Designing a minibinder against mobilization protein MobC

The site on mobilization protein MobC from Leeuwenhoekiella is a mostly helical surface where aromatic and aliphatic side chains lie among charged and polar ones. A binder has to cover the oily groups without stripping water from charges that it cannot pair.

Target sequence: MEKKARIELRISPFEKDVIKANARELNLSVSDYLIRCGMRKHLPKPLSSEELEAWMMLKEYTTNFKRISNYIKNKSPGLDQEIKKVIEEMNIDLKRIRNGQSS

Starting design, 94 residues: MSRRREERFDNPEEARILREAERRLAAARRARRAGGEGGSEADEEERILAQIERQLRPLLAVERGEVDSPLARILRDQREVNARLLERILDELA

Here is the predicted structure of the unmutated complex.
Amino acid sequence: MEKKARIELRISPFEKDVIKANARELNLSVSDYLIRCGMRKHLPKPLSSEELEAWMMLKEYTTNFKRISNYIKNKSPGLDQEIKKVIEEMNIDLKRIRNGQSS
Amino acid sequence: MSRRREERFDNPEEARILREAERRLAAARRARRAGGEGGSEADEEERILAQIERQLRPLLAVERGEVDSPLARILRDQREVNARLLERILDELA
Repeated sequence: MEKKARIELRISPFEKDVIKANARELNLSVSDYLIRCGMRKHLPKPLSSEELEAWMMLKEYTTNFKRISNYIKNKSPGLDQEIKKVIEEMNIDLKRIRNGQSS
Repeated sequence: MSRRREERFDNPEEARILREAERRLAAARRARRAGGEGGSEADEEERILAQIERQLRPLLAVERGEVDSPLARILRDQREVNARLLERILDELA
């Protein structure tokens, strides 16, 4: 992959030493280590226990509605369209909560 | 650890819909045990009813009036929408 972009970071000497050690344990350069960490979607976010439970509840709601949608679509297509709209709205909210952005 | 929660809803509409879902789920399970001939359609309806019941059980910590969090407001508003939608789904299954 061609690398054409740059990211600059300011960190403490302690943070630099820790990051270097972690990269060395994995036989990675510091740059490759940081890229892998940043490319992972599962980096933990500091959500409160209440926020995490709410996020998990919304996620479960989308899963349950998808199953209901599959069952309902042949019985009531109009109601199924409403279910799909609600799933999409919840998916948007889930992404905003996970990313911590208001865009 | 158990995910079972005994909770009182401050939202009486959700509680009413939950009780109806519980009632229909119990009836579907009784009919399945008695007849055994409902086929795959009755089995799927029982599964859908169980999922409706499970979705209507909110997390207790979120309901304790901690509404100053932006996330708690989003969840509360979404639960109101979901409860109305679940009621319409229950009516379709009737």

The binder meets the site with its second and third helices. All structures and outcomes here come from computation, and none has been measured. Each trial edits the current lead, initially the starting design. Residues belong to the binder unless marked as the target's.

Trial 1. L85N with R88A is predicted to diminish binding greatly. On helix 3, L85 nestles among target F65, I83 and V86, while R88 lies against target L79 and forms a salt bridge with target E82. The variant cannot be placed reliably on the target. Losing both a hydrophobic anchor and a charge pair is a plausible cause, though their shares cannot be separated.

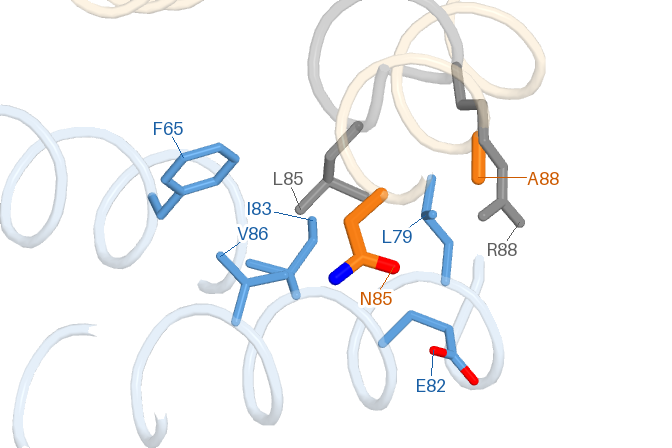
L85N and R88A, with old side chains gray, new ones orange, and target F65, L79, E82, I83 and V86 blue. Here and below, any dashes link polar atoms that lie close in one sampled model; the text follows the consensus of the predictions, so the two can differ.

Trial 2. L75N leaves predicted binding about unchanged. This helix 3 leucine rests on target A54, M57 and L58, which asparagine only grazes. Elsewhere, L71 and I74 lose contacts while E45 and Q55 gain hydrogen bonds, perhaps balancing the loss. The edit is not kept.

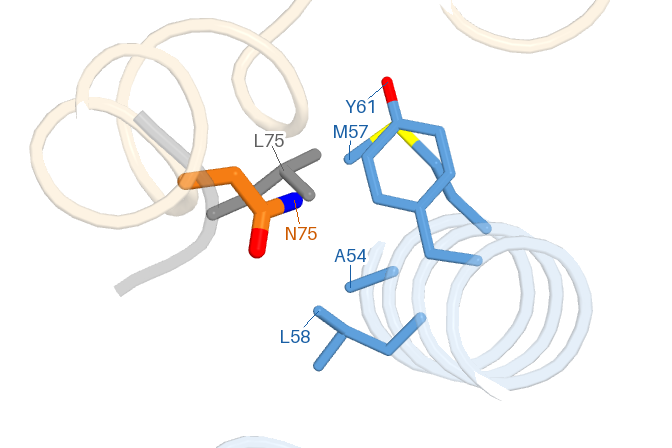
L75N beside target A54, M57, L58 and Y61.

Trial 3. R79K is predicted to be harmless, with no gain. Neither side chain holds a lasting contact with the target from this helix 3 position, and the positive charge is preserved.

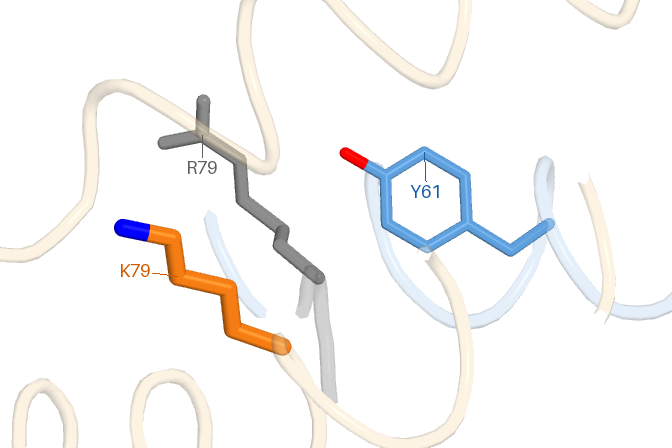
R79K with target Y61.

Trial 4. With E41W and L71S, predicted binding is essentially unchanged. On helix 2, W41 trades a salt bridge to target K75 for packing against target Y71 and K75. On helix 3, the smaller S71 still meets target E51 and I97 but loses target A54. The edits may each be neutral or may cancel, and neither is carried forward.

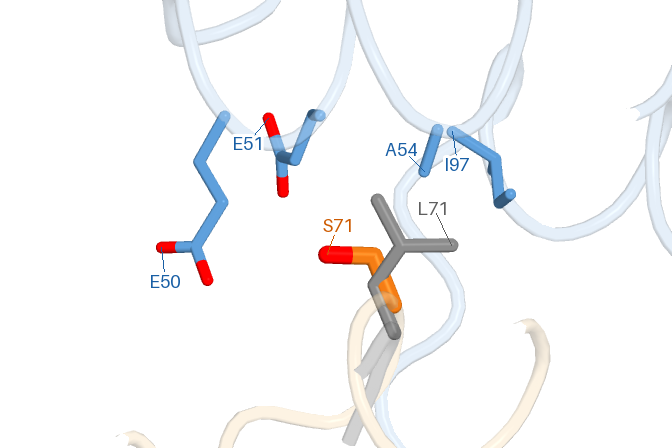
L71S near target E50, E51, A54 and I97.

Trial 5. R54N is expected to bind about as well as the current lead. A salt bridge from helix 2 to target E60 gives way to a glancing contact with target N64. That charge pair apparently adds little, as is common where water competes for both partners.

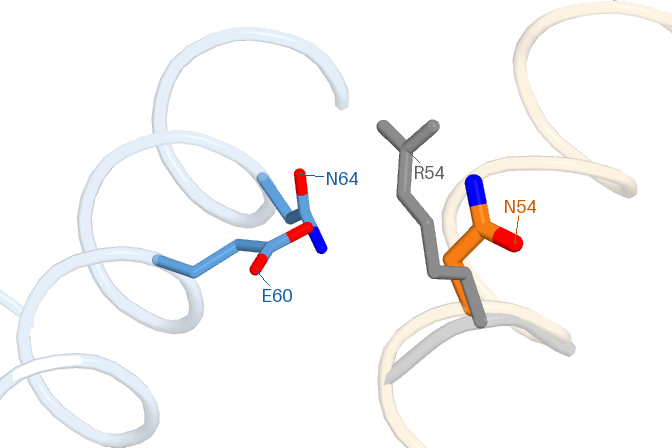
R54N with target E60 and N64.

Trial 6. Q55E is predicted to be harmful. The helix 2 glutamine lies against target Y61 and F65, whereas glutamate keeps only the tyrosine. The two side chains have similar shapes, so the likely cost is placing a negative charge against an aromatic surface.

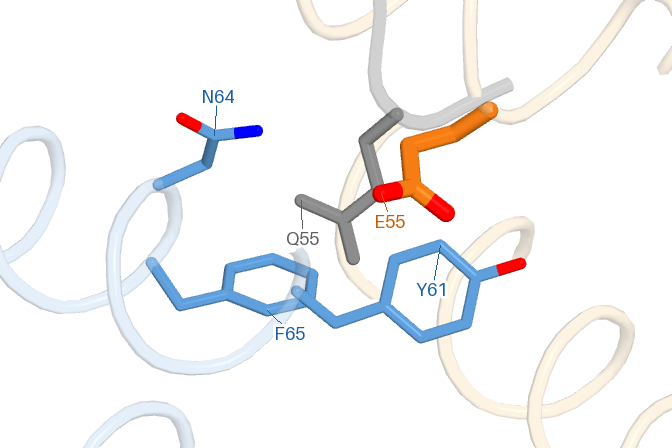
Q55E beside target Y61, N64 and F65.

Trial 7. E66H with Q78M reduces predicted binding. Loop position 66 has no stable target contact before or after, and M78 on helix 3 touches target L58 and M90 just as glutamine does. Elsewhere, new packing appears while I89 loses target L79. These contacts do not clearly explain the decline.

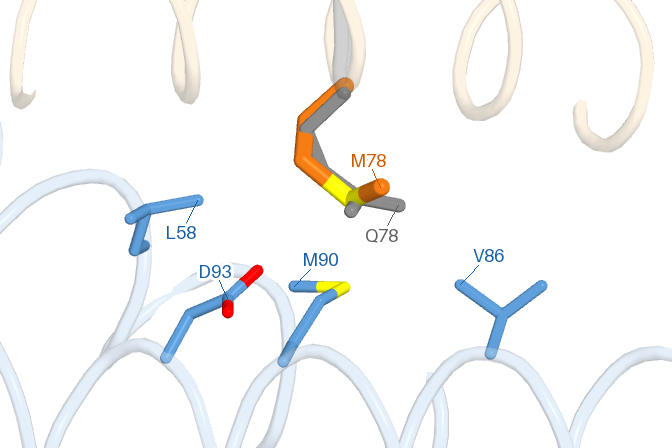
Q78M among target L58, V86, M90 and D93.

Trial 8. L93F makes no appreciable difference to predicted binding. Near the end of helix 3, either side chain leans on target Y71, and the ring finds no additional partner.

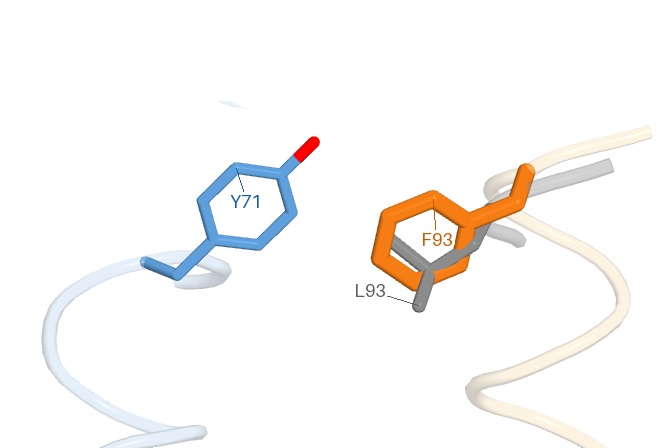
L93F beside target Y71.

Trial 9. I48Y makes the design far less likely to bind, by the model. I48 on helix 2 fits against target I68 and Y71, and with tyrosine no dependable binding arrangement emerges. The large, rigid ring and its hydroxyl probably do not fit this space.

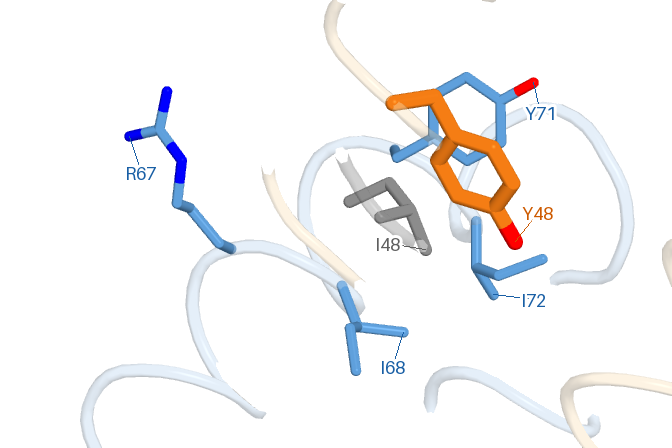
I48Y, laid onto the earlier design's pose, with target R67, I68, Y71 and I72.

Trial 10. E66W with R88W is expected to give a weaker binder. W66 reaches target A54, and W88 covers target L79 and E82 but cannot form arginine's salt bridge. E92 also loses target I72. Leaving target E82 unpaired may outweigh the new packing, although the loop edit could share the blame.

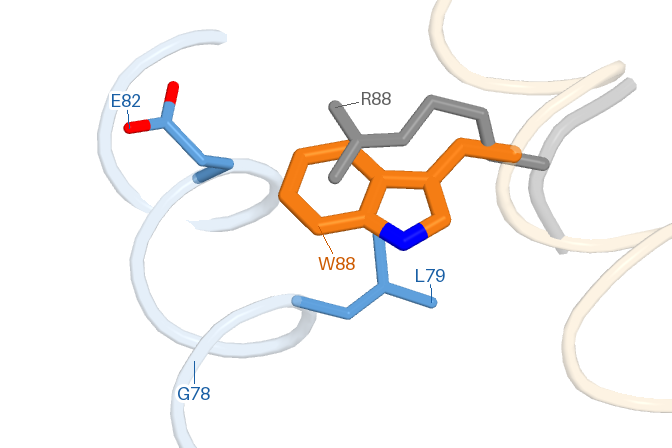
R88W near target G78, L79 and E82.

Trial 11. I48M with Q78V leaves predicted binding about level. Flexible methionine preserves the contacts with target I68 and Y71, while V78 lets go of target L58 and M90. The binder shifts, giving Q55 hydrogen bonds to target N64 and the backbone of target Y61, but breaking the E41 salt bridge. Gains and losses may offset each other.

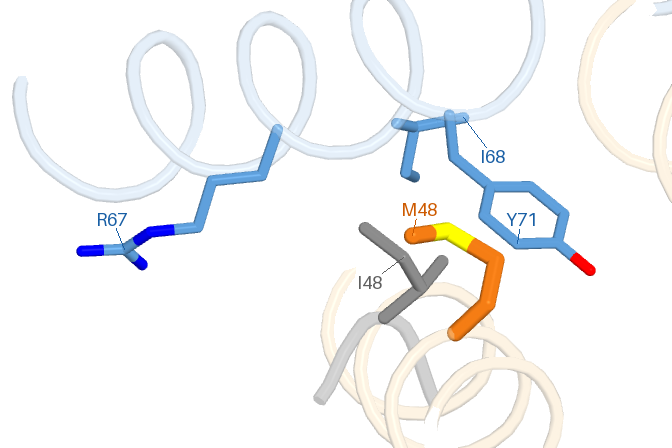
I48M beside target R67, I68 and Y71.

Trial 12. E41D is predicted to be neutral. The shorter acid still pairs with target K75, preserving the local chemistry. The starting design remains the current lead.

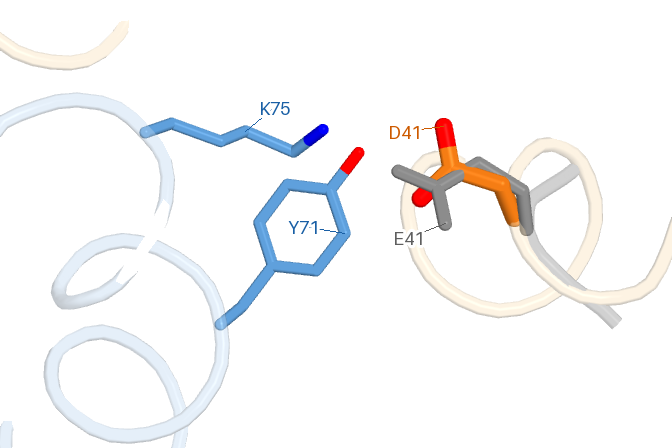
E41D with target Y71 and K75.

Trial 13. Q78N is predicted to boost binding and becomes the current lead. The shorter amide leaves target L58 and M90 and only brushes target E89. Elsewhere, Q51 reaches target I68 and Q55 gains the hydrogen bonds seen in trial 11, while E41 and L71 lose contacts. That same rearrangement brings no gain in trial 11, so it is an incomplete explanation. A small polar side chain may simply suit position 78.

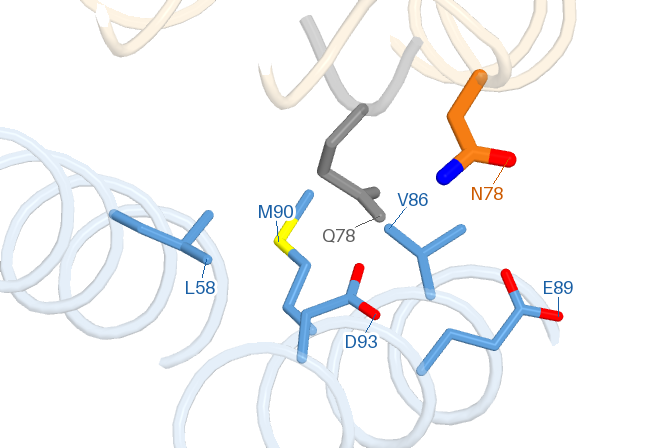
Q78N among target L58, E89, M90 and D93.

Trial 14. N82V improves predicted binding and joins Q78N in the current lead. N82 on helix 3 only skims target Y61, F65, V86 and M90, whereas valine settles against the two aromatic rings. A nonpolar side chain probably suits this patch because it can be buried without leaving an amide short of hydrogen bonds.

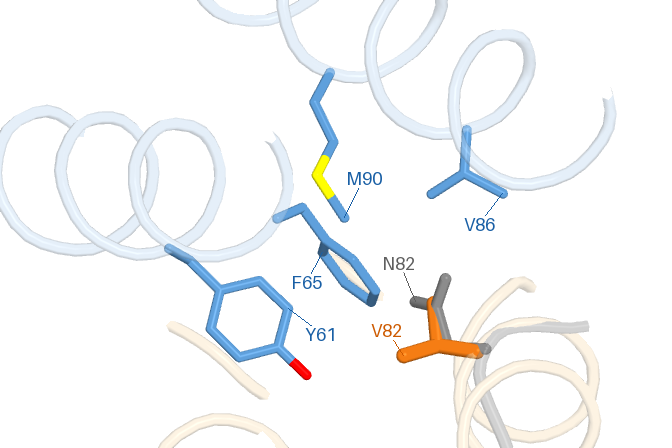
N82V among target Y61, F65, V86 and M90.

Trial 15. E45L with Q55M is predicted to diminish binding. L45 on helix 2 makes fuller contact with target Y71. M55 still lies against target Y61, N64 and F65, but lacks glutamine's side-chain hydrogen bonds, and V82 loses target Y61. Those losses may outweigh the added packing, though neither edit is tested alone.

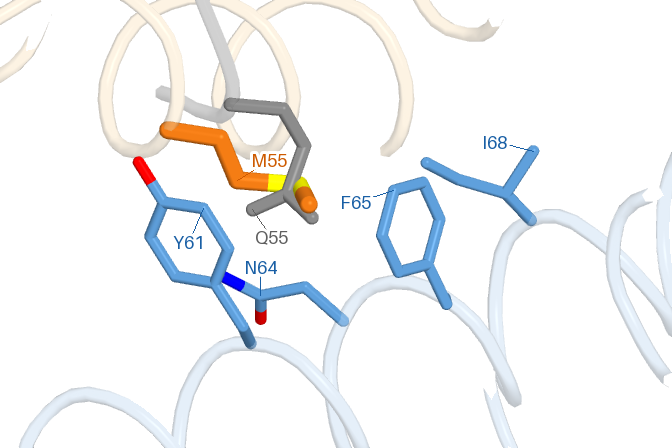
Q55M beside target Y61, N64, F65 and I68.

Trial 16. After E44K and E92L, predicted binding is much the same. K44 on helix 2 loosens its contact with target Y71. L92 on helix 3 keeps target S76 and exchanges target L79 for target I72. This looks like an even trade, and neither edit is kept.

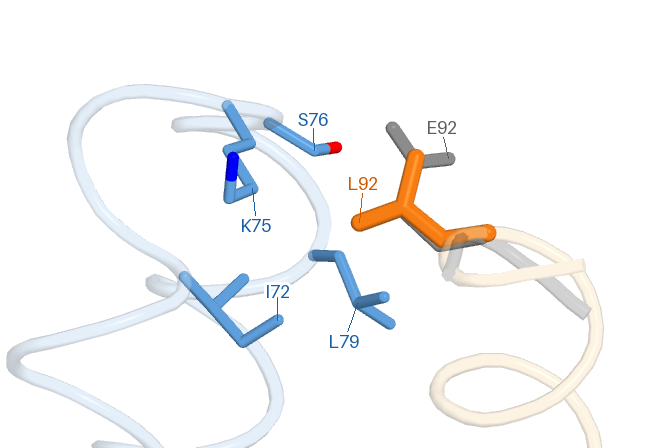
E92L near target I72, K75, S76 and L79.

Trial 17. L71H with L93F is expected to give a much weaker binder. In the current lead, L71 sits on target M57, L58 and Y61, and histidine retains only the methionine. F93 keeps target Y71. Since L93F alone is harmless in trial 8, suspicion falls on the polar histidine ring. Serine is tolerated at position 71 in trial 4, but there it faces different target residues and has a different partner edit.

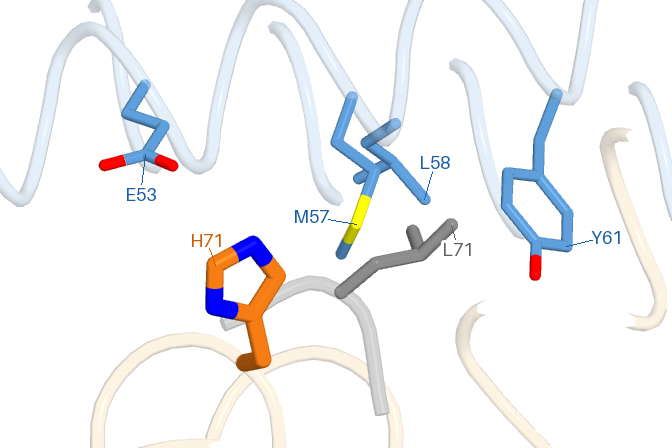
L71H beside target E53, M57, L58 and Y61.

Trial 18. E44R with Q51I is predicted to be helpful, and both edits are kept. R44 maintains contact with target Y71. Also on helix 2, Q51 touches just target I68, whereas isoleucine spans target N64, R67, I68 and Y71. The binder shifts: R47, I48 and L56 gain packing, while Q55 parts from target Y61. Broader nonpolar contact around I51 is a plausible reason, but the gain belongs to the pair.

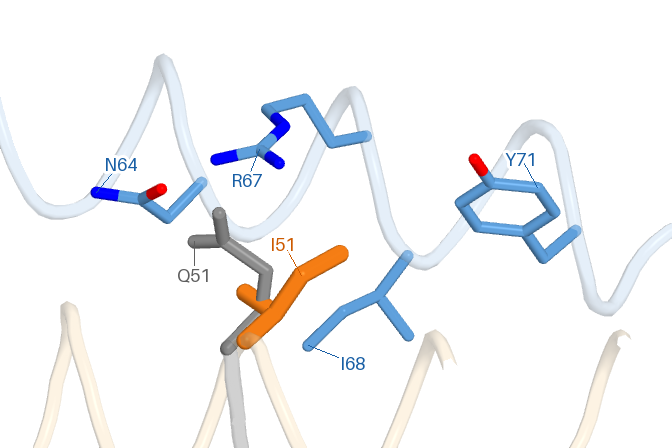
Q51I among target N64, R67, I68 and Y71.

The best design overall carries E44R, Q51I, Q78N and N82V. It is predicted to bind far better than the starting design, and its interface is modelled with confidence.

Final sequence: MSRRREERFDNPEEARILREAERRLAAARRARRAGGEGGSEADREERILAIIERQLRPLLAVERGEVDSPLARILRDNREVVARLLERILDELA

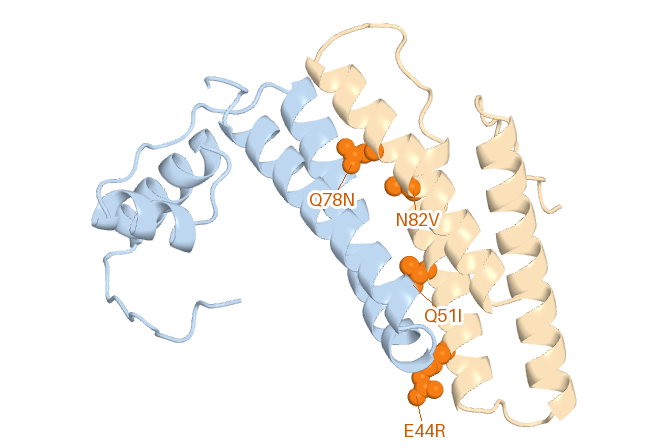
The final complex, with the target pale blue, the binder pale orange and the side chains that differ from the start as orange spheres.

The predictions favor a nonpolar core spread over two helices. On helix 2, I48 and I51 cover target I68 and Y71, and L56 meets target Y61 and F65. On helix 3, V82, L85, L86 and I89 gather around target F65. Aliphatic side chains suit these positions, and leucine is the safer choice at 71.

Around that core, the predictions favor polar groups with partners: asparagine at 78, which in the final model hydrogen-bonds to target D93, and probably arginine at 88, paired with target E82. A neutral amide is preferred at 55. Positions 41, 54, 79 and 93 appear tolerant of the edits tried. The changes to avoid are tyrosine at 48 and a negative charge at 55, along with, on the weaker evidence of paired edits, a polar residue at 85, histidine at 71 and loss of the positive charge at 88.